Researcher: The nanobody covers a largely helical surface of orotate phosphoribosyltransferase from Candidatus Cloacimonadota, where leucines lie among acidic side chains and neighbouring loops.

The target is MEDKMEEITLITIATYTNPFEAELAKGLLEDSGFHPNLLNERIMSMYASIAGDMYKIELQVPENEEKDAKELLTGLEDSDYVTRILKDEGALLEGHFQLTSGKHSNQYIEKARILQNPAAAHNLCKRLAKRLAEYEFEAIISPAYGAIALGFETAYLMGKNFVFTQRKEGEMIIRNGFDLSRMHKIVIVEDILTTGGSIQEVISCVQNKGLEVVVIGILIDRSGGNIEFPVPLESLLCLEIPAYERENCDACKQNIPLEIPGSSDK

The starting binder is QVQLVESGGGLVRPGGSLRLSCAASGSVLSFLLSGWYRQAPGKQRELVARIIGSSRTYYADSVKGRFTISRDNAKNAVYLQMNSLKPEDTAVYYCNALDGFLGSQLYWGQGTQVTVSS

Co-folded model of the target and the binder:
């Protein structure tokens, strides 16, 4: 028998000024299989009645849990923020929709509602930029048209050059007017990942130009997580819209008019 | 209203295999975290395996190399493949999942019994 007492080093992964938020995060981590600790929990209770949000509460985990716990908390924060934007901008629509697959859904994401609000788009790009900050690259490349505004804003926030690809006669290309000579490593930015076909074409296009893709950044991953790329994928929200065959669609049974959103304009 | 339902438990001989399934129903389609826990009689519930996002996995030392967690987001399901089962793996197995859409809620299943006995 070789029982060893392991020294447990606690690492601070977040700080709070609101004691209720700290207790919620701790509880969520505990229920998710982590071993969190709050520093100054006793003092926090006394100071919350007197000082309110004037002090800091440190949320800590064992060192071996740091990376996963941070990933979870960051994912929750970003997911919460993107979800709130979808709701506040009216981008999550309820109704009876035909998806590009031909299946029906009672929900639809209208990304144009996000893009028409530059402040919302800017804040989403700030969060995406934070995710991309650990990677070394010279430029962001996005496919036209839906991703141009988000790719440009993210590049601006990160101090990087920006290039976009477009289709010409069915082929994904970069126009000759762009100067690629000072680029080697690049990041692909896309707004919504569905099938991944466009991103795979962008990867092929930039590789044929002698460029290296180091990471793909997206706002909303709707792929169901079933698409693998040869590089890492960073997303702010992973979401799958419910999809029903016509025979199983309650809205069809209720004779609710079917809408076909304009995704073909992309 | 999300409901998690485990299935695939049962009685198996030592060295055997089982595949547990955890299916989600309702309007929630995105989970940031999914996990499998087990609770043997008279013991505390313990984490067996966890998956964060699409690929970040964790396994308890007692099951590393024998168990594999995976998920199928299109089916809104999480799986636990259990190989080389031992009597000490006998427990009620629970799945959980953390919803990242429309609020942060943790959901639990009702549990499925796994018994490893000769």
């Amino acid at each position: 028998m070789e029982d060893k007492m392991e020294e447990i080093t606690l690492i601070t992964i977040a700080t709070y000024t609101n004691p209720f938020e700290a207790e919620l995060a701790k509880g969520l981590l505990e229920d998710s299989g982590f071993h969190p600790n709050l520093l100054n929990e006793r003092i926090m209770s006394m100071y919350a009645s007197i000082a309110g949000d004037m002090y800091k509460i440190e949320l800590q985990v064992p060192e071996n849990e740091e990376k996963d716990a941070k990933e979870l908390l960051t994912g929750l924060e970003d997911s919460d923020y993107v979800t709130r934007i979808l709701k506040d901008e009216g981008a999550l629509l309820e109704g009876h929709f035909q998806l590009t697959s031909g299946k029906h859904s009672n929900q639809y994401i209208e990304k144009a509602r996000i893009l028409q609000n530059p402040a919302a788009a800017h804040n989403l790009c700030k969060r995406l930029a934070k995710r991309l900050a650990e990677y070394e690259f010279e430029a962001i490349i996005s496919p036209a048209y839906g991703a141009i505004a988000l790719g440009f804003e993210t590049a601006y926030l990160m101090g990087k050059n920006f290039v976009f690809t477009q289709r010409k006669e069915g082929e994904m290309i970069i126009r000759n007017g762009f100067d690629l000579s000072r680029m080697h490593k690049i990041v692909i930015v896309e707004d919504i990942l569905t099938t991944g076909g466009s991103i795979q074409e962008v990867i092929s296009c930039v590789q044929n130009k002698g460029l290296e893709v180091v990471v793909i950044g997206i706002l909303i991953d709707r792929s169901g997580g079933n698409i693998e790329f040869p590089v890492p994928l960073e997303s702010l929200l992973c979401l799958e819209i419910p999809a029903y065959e016509r025979e199983n669609c309650d809205a069809c049974k209720q004779n609710i008019p079917l809408e076909i959103p304009g995704s073909s304009d992309k | 209203q999300v409901q998690l339902v485990e299935s695939g438990g049962g009685l198996v001989r030592p060295g055997g295999s089982l595949r547990l399934s955890c299916a989600a129903s309702g309007s929630v389609l995105s989970f940031l975290l999914s996990g499998w826990y087990r609770q043997a009689p008279g013991k505390q519930r313990e984490l067996v395996a966890r998956i964060i996002g699409s690929s970040r996995t964790y396994y308890a030392d007692s099951v590393k190399g024998r168990f594999t967690i995976s998920r199928d987001n299109a089916k809104n399901a999480v799986y636990l493949q259990m190989n080389s089962l031992k009597p000490e793996d006998t427990a009620v197995y629970y799945c959980n999942a953390l919803d990242g859409f429309l609020g942060s809620q943790l959901y639990w299943g009702q549990g499925t019994q796994v018994t490893v006995s000769s």

Modeller: All structures and binding outcomes here are computed, not measured. Numbering runs sequentially along each chain, without an antibody scheme. Each round mutates the incumbent, the best binder so far, and is compared with it.

Researcher: The binder's Leu106, in CDR3, rests against target Asp31. What does L106K do?

Modeller: The modelled interface deteriorates sharply, and no reliable binding mode emerges. Lysine might seem a natural partner for aspartate, but leucine's compact, nonpolar shape may matter more here than charge.

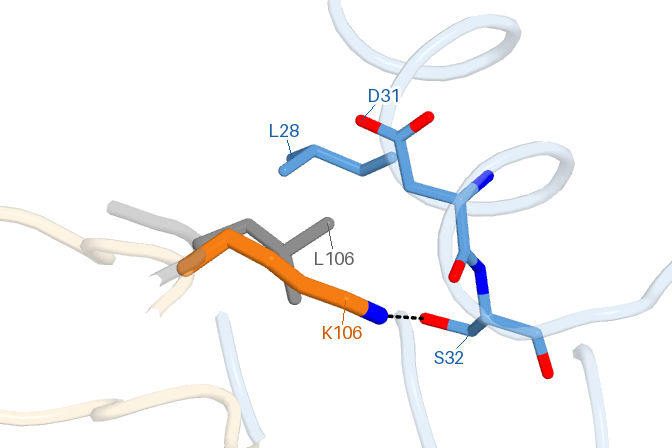
L106K beside target Leu28, Asp31 and Ser32, with the old side chain gray, the new one orange and target residues blue. The close-ups each come from a single predicted structure, whose polar contacts are dashed; the discussion ignores those that don't recur across predictions.

Researcher: In CDR2, Ile52 lies against target Asp68, which Tyr58 only grazes. What about I52F with Y58I?

Modeller: That is a much poorer predicted binder, with no dependable placement on the target. A phenyl ring may be too bulky at 52, though the two mutations cannot be separated.

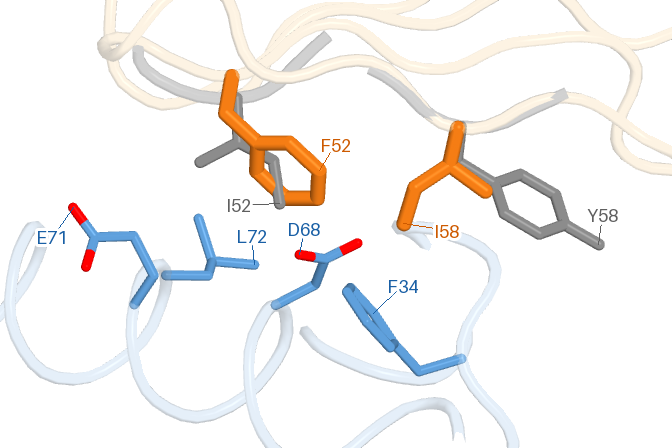
I52F and Y58I near target Phe34, Asp68, Glu71 and Leu72.

Researcher: Next come L32E, L33F and L102Y. In CDR1, Leu32 contacts target Gly75 and Leu76, and Leu33 contacts target Ser32 and Leu72. CDR3's Leu102 meets target Thr83.

Modeller: Predicted affinity decreases steeply, and the binder's position becomes uncertain. Putting glutamate against a nonpolar patch could be costly, as could either larger ring.

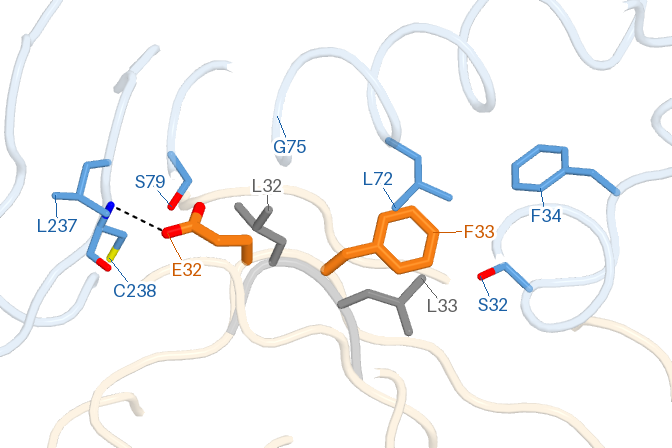
L32E and L33F with target Ser32, Phe34, Leu72 and Gly75.

Researcher: And L29A with G53K? CDR1's Leu29 just brushes target Glu240, while CDR2's Gly53 has no lasting contact.

Modeller: The pair comes out ahead in the prediction and becomes the incumbent. Ala29 sits against target Gly224. Binder Ser27 gains a hydrogen bond to target Glu240, and binder Arg50 to the backbone of target Gly33, while binder Phe101 trades target Leu92 for Leu237. The smaller alanine may let CDR1 settle better, but neither mutation is isolated. Lys53 lands near the like-charged target Arg131, which hardly explains a gain.

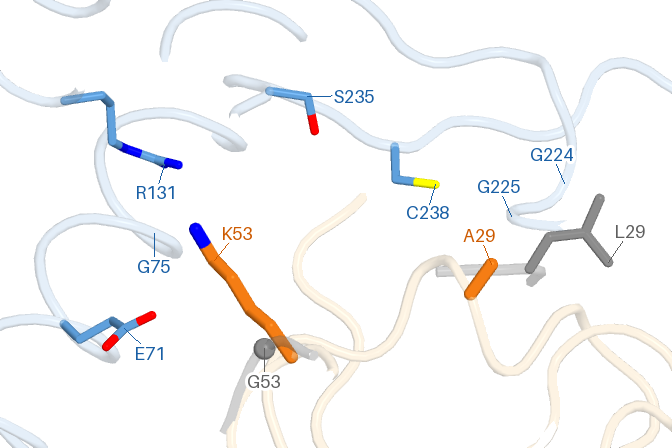
L29A and G53K with target Arg131, Gly224, Gly225 and Ser235.

Researcher: CDR2's Arg50 now forms a salt bridge with target Asp68, leans on Phe34 and hydrogen-bonds to the backbone of Ser32 and Gly33. Binder Ile52 touches target Asp68 and Glu71. How do R50L and I52L fare together?

Modeller: The variant is expected to be a far weaker binder and has no trustworthy docked arrangement. Leucine can supply neither arginine's charge nor its side-chain hydrogen bonds, so I suspect R50L, though this round alone cannot show that.

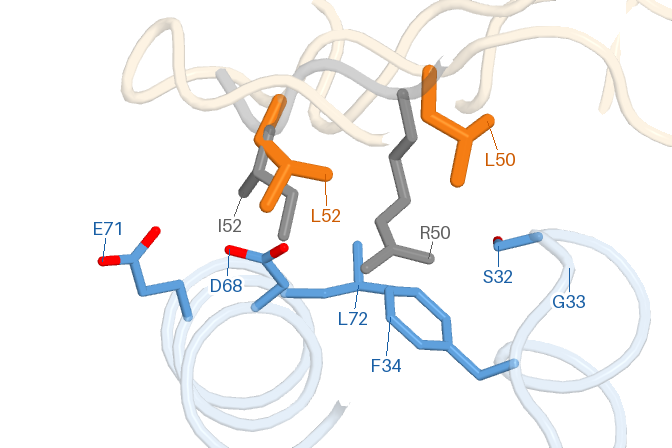
R50L and I52L with target Ser32, Gly33, Phe34, Asp68 and Glu71.

Researcher: What about L33Y, K53A and S104Q? Binder Leu33 lies on target Ser32 and Leu72, binder Lys53 is near target Arg131, and CDR3's Ser104 skims target Leu76.

Modeller: This falls far behind in the prediction, without a credible complex. Removing a possible charge repulsion does not rescue the combination. Tyrosine may crowd position 33, as phenylalanine may have earlier.

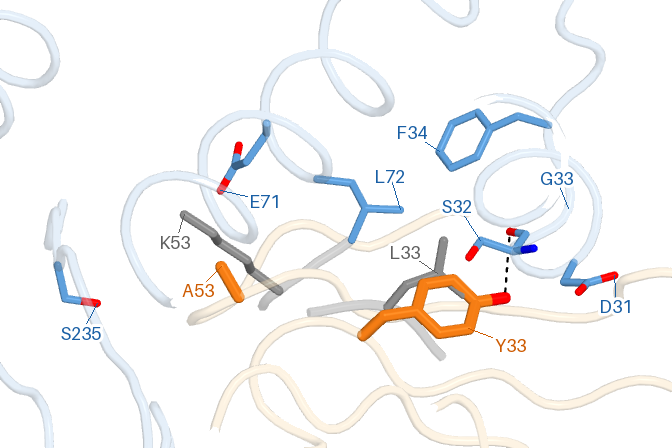
L33Y and K53A with target Ser32, Phe34, Leu72 and Ser235.

Researcher: Take I52L alone, where the binder's isoleucine contacts target Asp68 and Glu71.

Modeller: Predicted affinity increases, and Leu52 is carried forward. It keeps the same partners, but its neighbours change. Binder Ser54 hydrogen-bonds to target Glu71, and binder Lys53 leaves target Arg131 and hydrogen-bonds to Ser235, although binder Ser27 loses its bond to target Glu240. Moving the side chain's branch point probably seats CDR2 better. This also points to R50L as the trouble in the earlier pair.

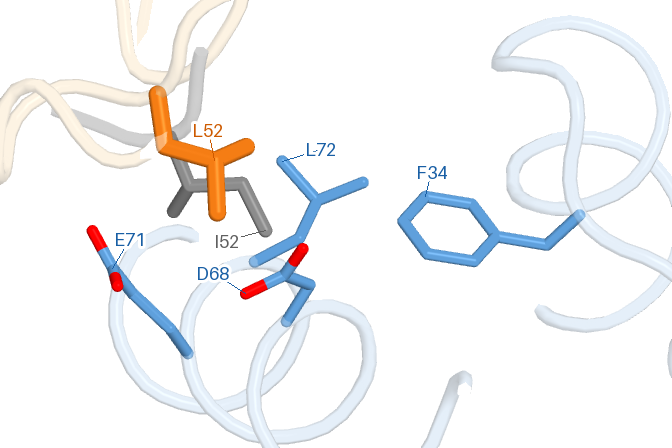
I52L with target Phe34, Asp68, Glu71 and Leu72.

Researcher: CDR1's Ser30 rests on target Cys238. What happens with S30G?

Modeller: Predicted affinity is essentially unchanged, and the incumbent stays. Glycine makes only faint contact with that cysteine, suggesting the serine side chain contributes little.

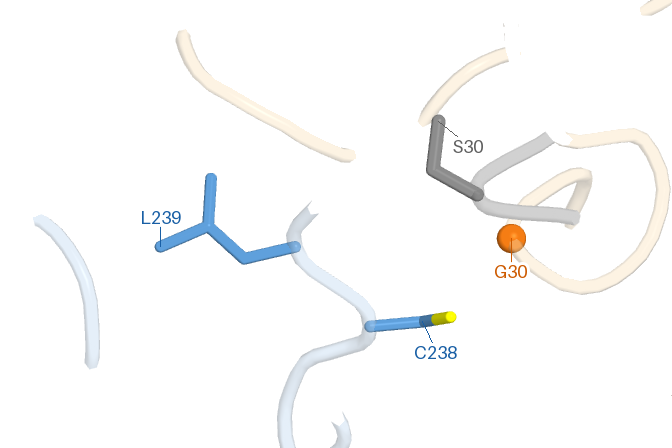
S30G beside target Cys238 and Leu239.

Researcher: Now L33Q, L52R and S104D. Binder Leu33 meets target Ser32 and Leu72, binder Leu52 meets target Asp68 and Glu71, and binder Ser104 lightly touches target Leu28 and Leu76.

Modeller: The modelled interface deteriorates badly, leaving no convincing orientation. Arginine could in principle pair with the acids, but it is much longer than leucine, and the other mutations put polar groups beside target leucines. Any of them could be responsible.

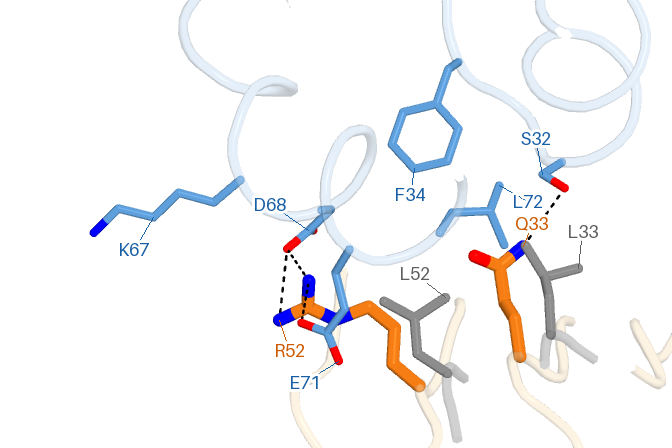
L52R and L33Q with target Ser32, Phe34, Asp68, Glu71 and Leu72.

Researcher: How about A29S, G100A and S104P? Their present contacts are all marginal: binder Ala29 with target Gly224, Gly225 and Cys238, CDR3's Gly100 with target Ser79 and Asp80, and binder Ser104 with target Leu28 and Leu76.

Modeller: It is a poorer predicted binder, so the incumbent stands. Ser29 reaches target Leu239, Ala100 touches target Leu76 and forms a backbone hydrogen bond to Ser79, and Pro104 meets target Leu28. These added contacts do not explain the decline.

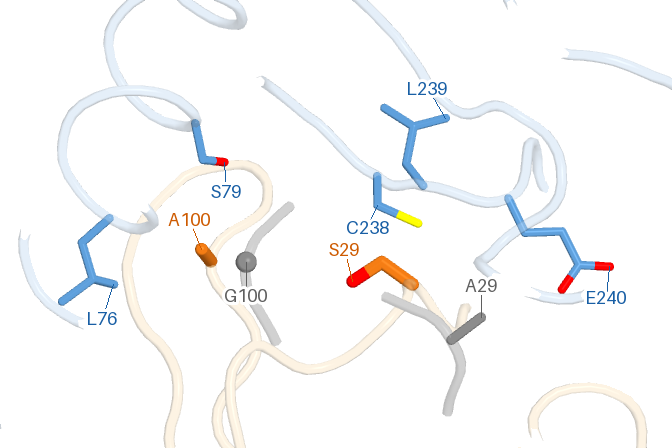
A29S and G100A with target Leu76, Ser79, Cys238 and Leu239.

Researcher: Suppose S104P comes with Y58H and D99E instead. Binder Ser104 grazes the same leucines, and neither Tyr58 in CDR2 nor Asp99 in CDR3 has a steady partner.

Modeller: The modelled interface improves, and all three mutations enter the incumbent. Pro104 lies against target Leu28 and Leu76, while His58 and Glu99 still make no persistent contact. Binder Leu33 gains target Phe34, and binder Arg50 loses its bond to target Ser32. Proline may fill a nonpolar spot and stiffen CDR3, but it also appears in the previous, losing combination, so it cannot take sole credit.

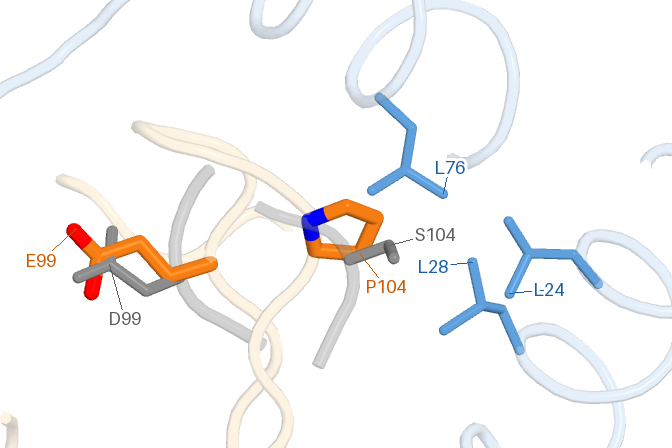
S104P and D99E with target Leu24, Leu28 and Leu76.

Researcher: What of L52W, R56E and F101Y? Binder Leu52 contacts target Asp68 and Glu71. CDR2's Arg56 forms salt bridges with those acids and lies against target Lys67 despite their like charges. CDR3's Phe101 sits on target Thr83, Leu237 and Leu239.

Modeller: Predicted affinity decreases greatly, and no placement is reliable. Glutamate at 56 would face acids, tryptophan may overfill 52, and tyrosine brings a hydroxyl to a mostly nonpolar site. Their individual costs are unknown.

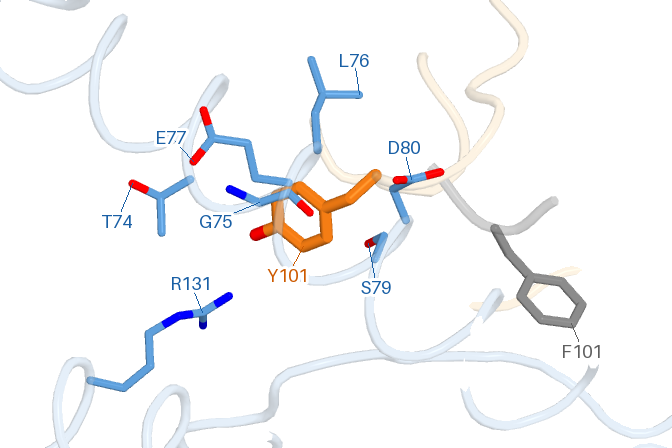
F101Y with target residues including Leu76, Ser79, Asp80 and Arg131.

Researcher: Consider S27H, R56W and L102D. CDR1's Ser27 touches target Glu240 and hydrogen-bonds to it through its backbone, binder Arg56 has the contacts just described, and binder Leu102 is in slight contact with target Thr83 and Lys87.

Modeller: The design comes out far behind in the prediction. His27 hydrogen-bonds to target Glu240, Asp102 forms a salt bridge with target Lys87, and CDR1 gains backbone bonds to target Cys238 and Glu240. But Trp56 keeps only target Lys67, and binder Ala29 loses target Gly224. Giving up Arg56's salt bridges plausibly outweighs the gains.

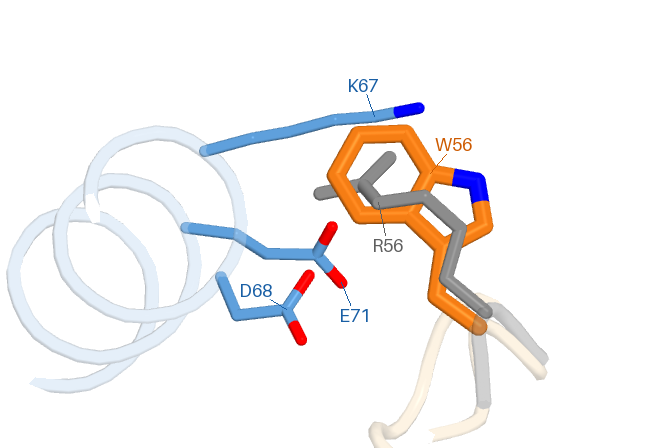
R56W with target Lys67, Asp68 and Glu71.

Researcher: And L32F, R50L and L106I? Binder Leu32 covers target Leu72, Gly75 and Leu76. Binder Arg50 engages target Gly33, Phe34 and Asp68, and binder Leu106 touches target Asp31.

Modeller: This is expected to be a much weaker binder. Phe32 adds target Ser79 and Ile106 adds target Leu28, but Leu50 retains only target Phe34. Binder Ser27 finds new partners, while binder Ala29, Leu33 and Lys53 lose contacts. Removing Arg50's salt bridge and hydrogen bond is the likeliest cause, consistent with the earlier R50L result.

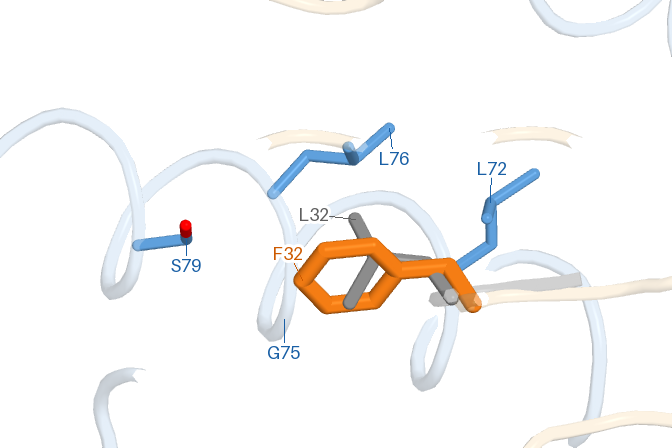
L32F with target Leu72, Gly75, Leu76 and Ser79.

Researcher: CDR2's Ser55 makes no steady contact. What does S55G do?

Modeller: The prediction is about level, and the incumbent remains. Gly55 also has no stable partner, which probably explains the tolerance, although binder Ser27 loses its backbone bond to target Glu240.

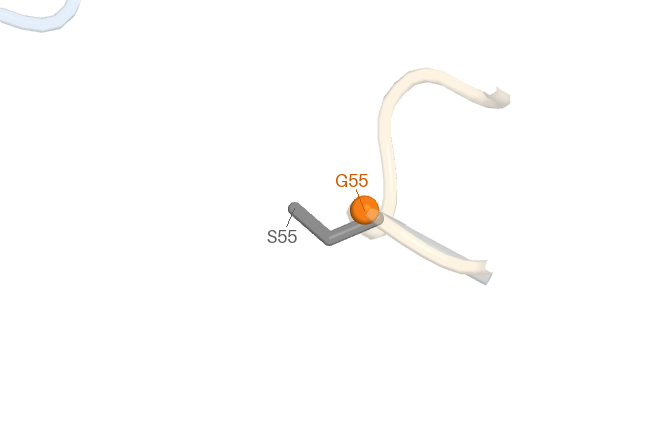
S55G, with no target residue close enough to be drawn.

Researcher: Which design is best overall?

Modeller: The one carrying L29A, I52L, G53K, Y58H, D99E and S104P. It is a far better predicted binder than the start, with a confidently modelled interface.

Its sequence is QVQLVESGGGLVRPGGSLRLSCAASGSVASFLLSGWYRQAPGKQRELVARILKSSRTHYADSVKGRFTISRDNAKNAVYLQMNSLKPEDTAVYYCNALEGFLGPQLYWGQGTQVTVSS

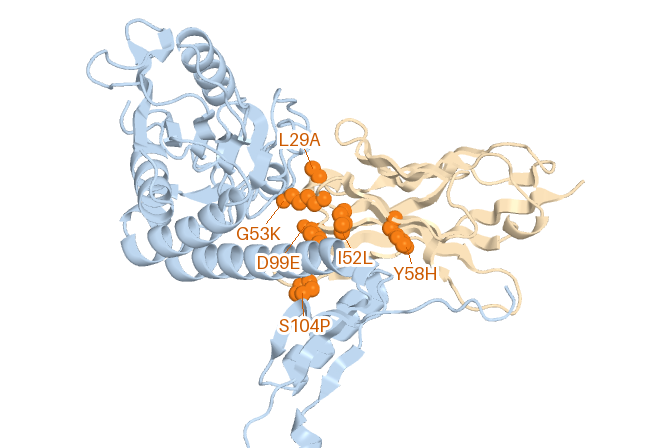
The whole final complex, with the target pale blue, the binder pale orange and side chains that differ from the start as orange spheres.

Researcher: What does this target want from a binder?

Modeller: The predictions favor positive charge facing target Asp68 and Glu71, supplied by binder Arg50 and Arg56, with leucine at 52 and Ser54 hydrogen-bonding alongside. They favor moderate-sized nonpolar side chains at binder 32, 33, 98 and 104 over the target's Leu28, Leu72 and Leu76, and Phe101 against target Thr83, Leu237 and Leu239. Near target Asp31, the best design keeps binder Leu106 and backbone-directed hydrogen bonds from Tyr37 and Asn96. Alanine at 29 and lysine at 53 do well together, while 30 and 55 tolerate glycine.

The predictions disfavor lysine at 106 and, on evidence from combined mutations, replacing either arginine, putting rings at 33 or 52, and placing polar groups against the target's leucines. Extra contacts alone do not ensure higher predicted affinity.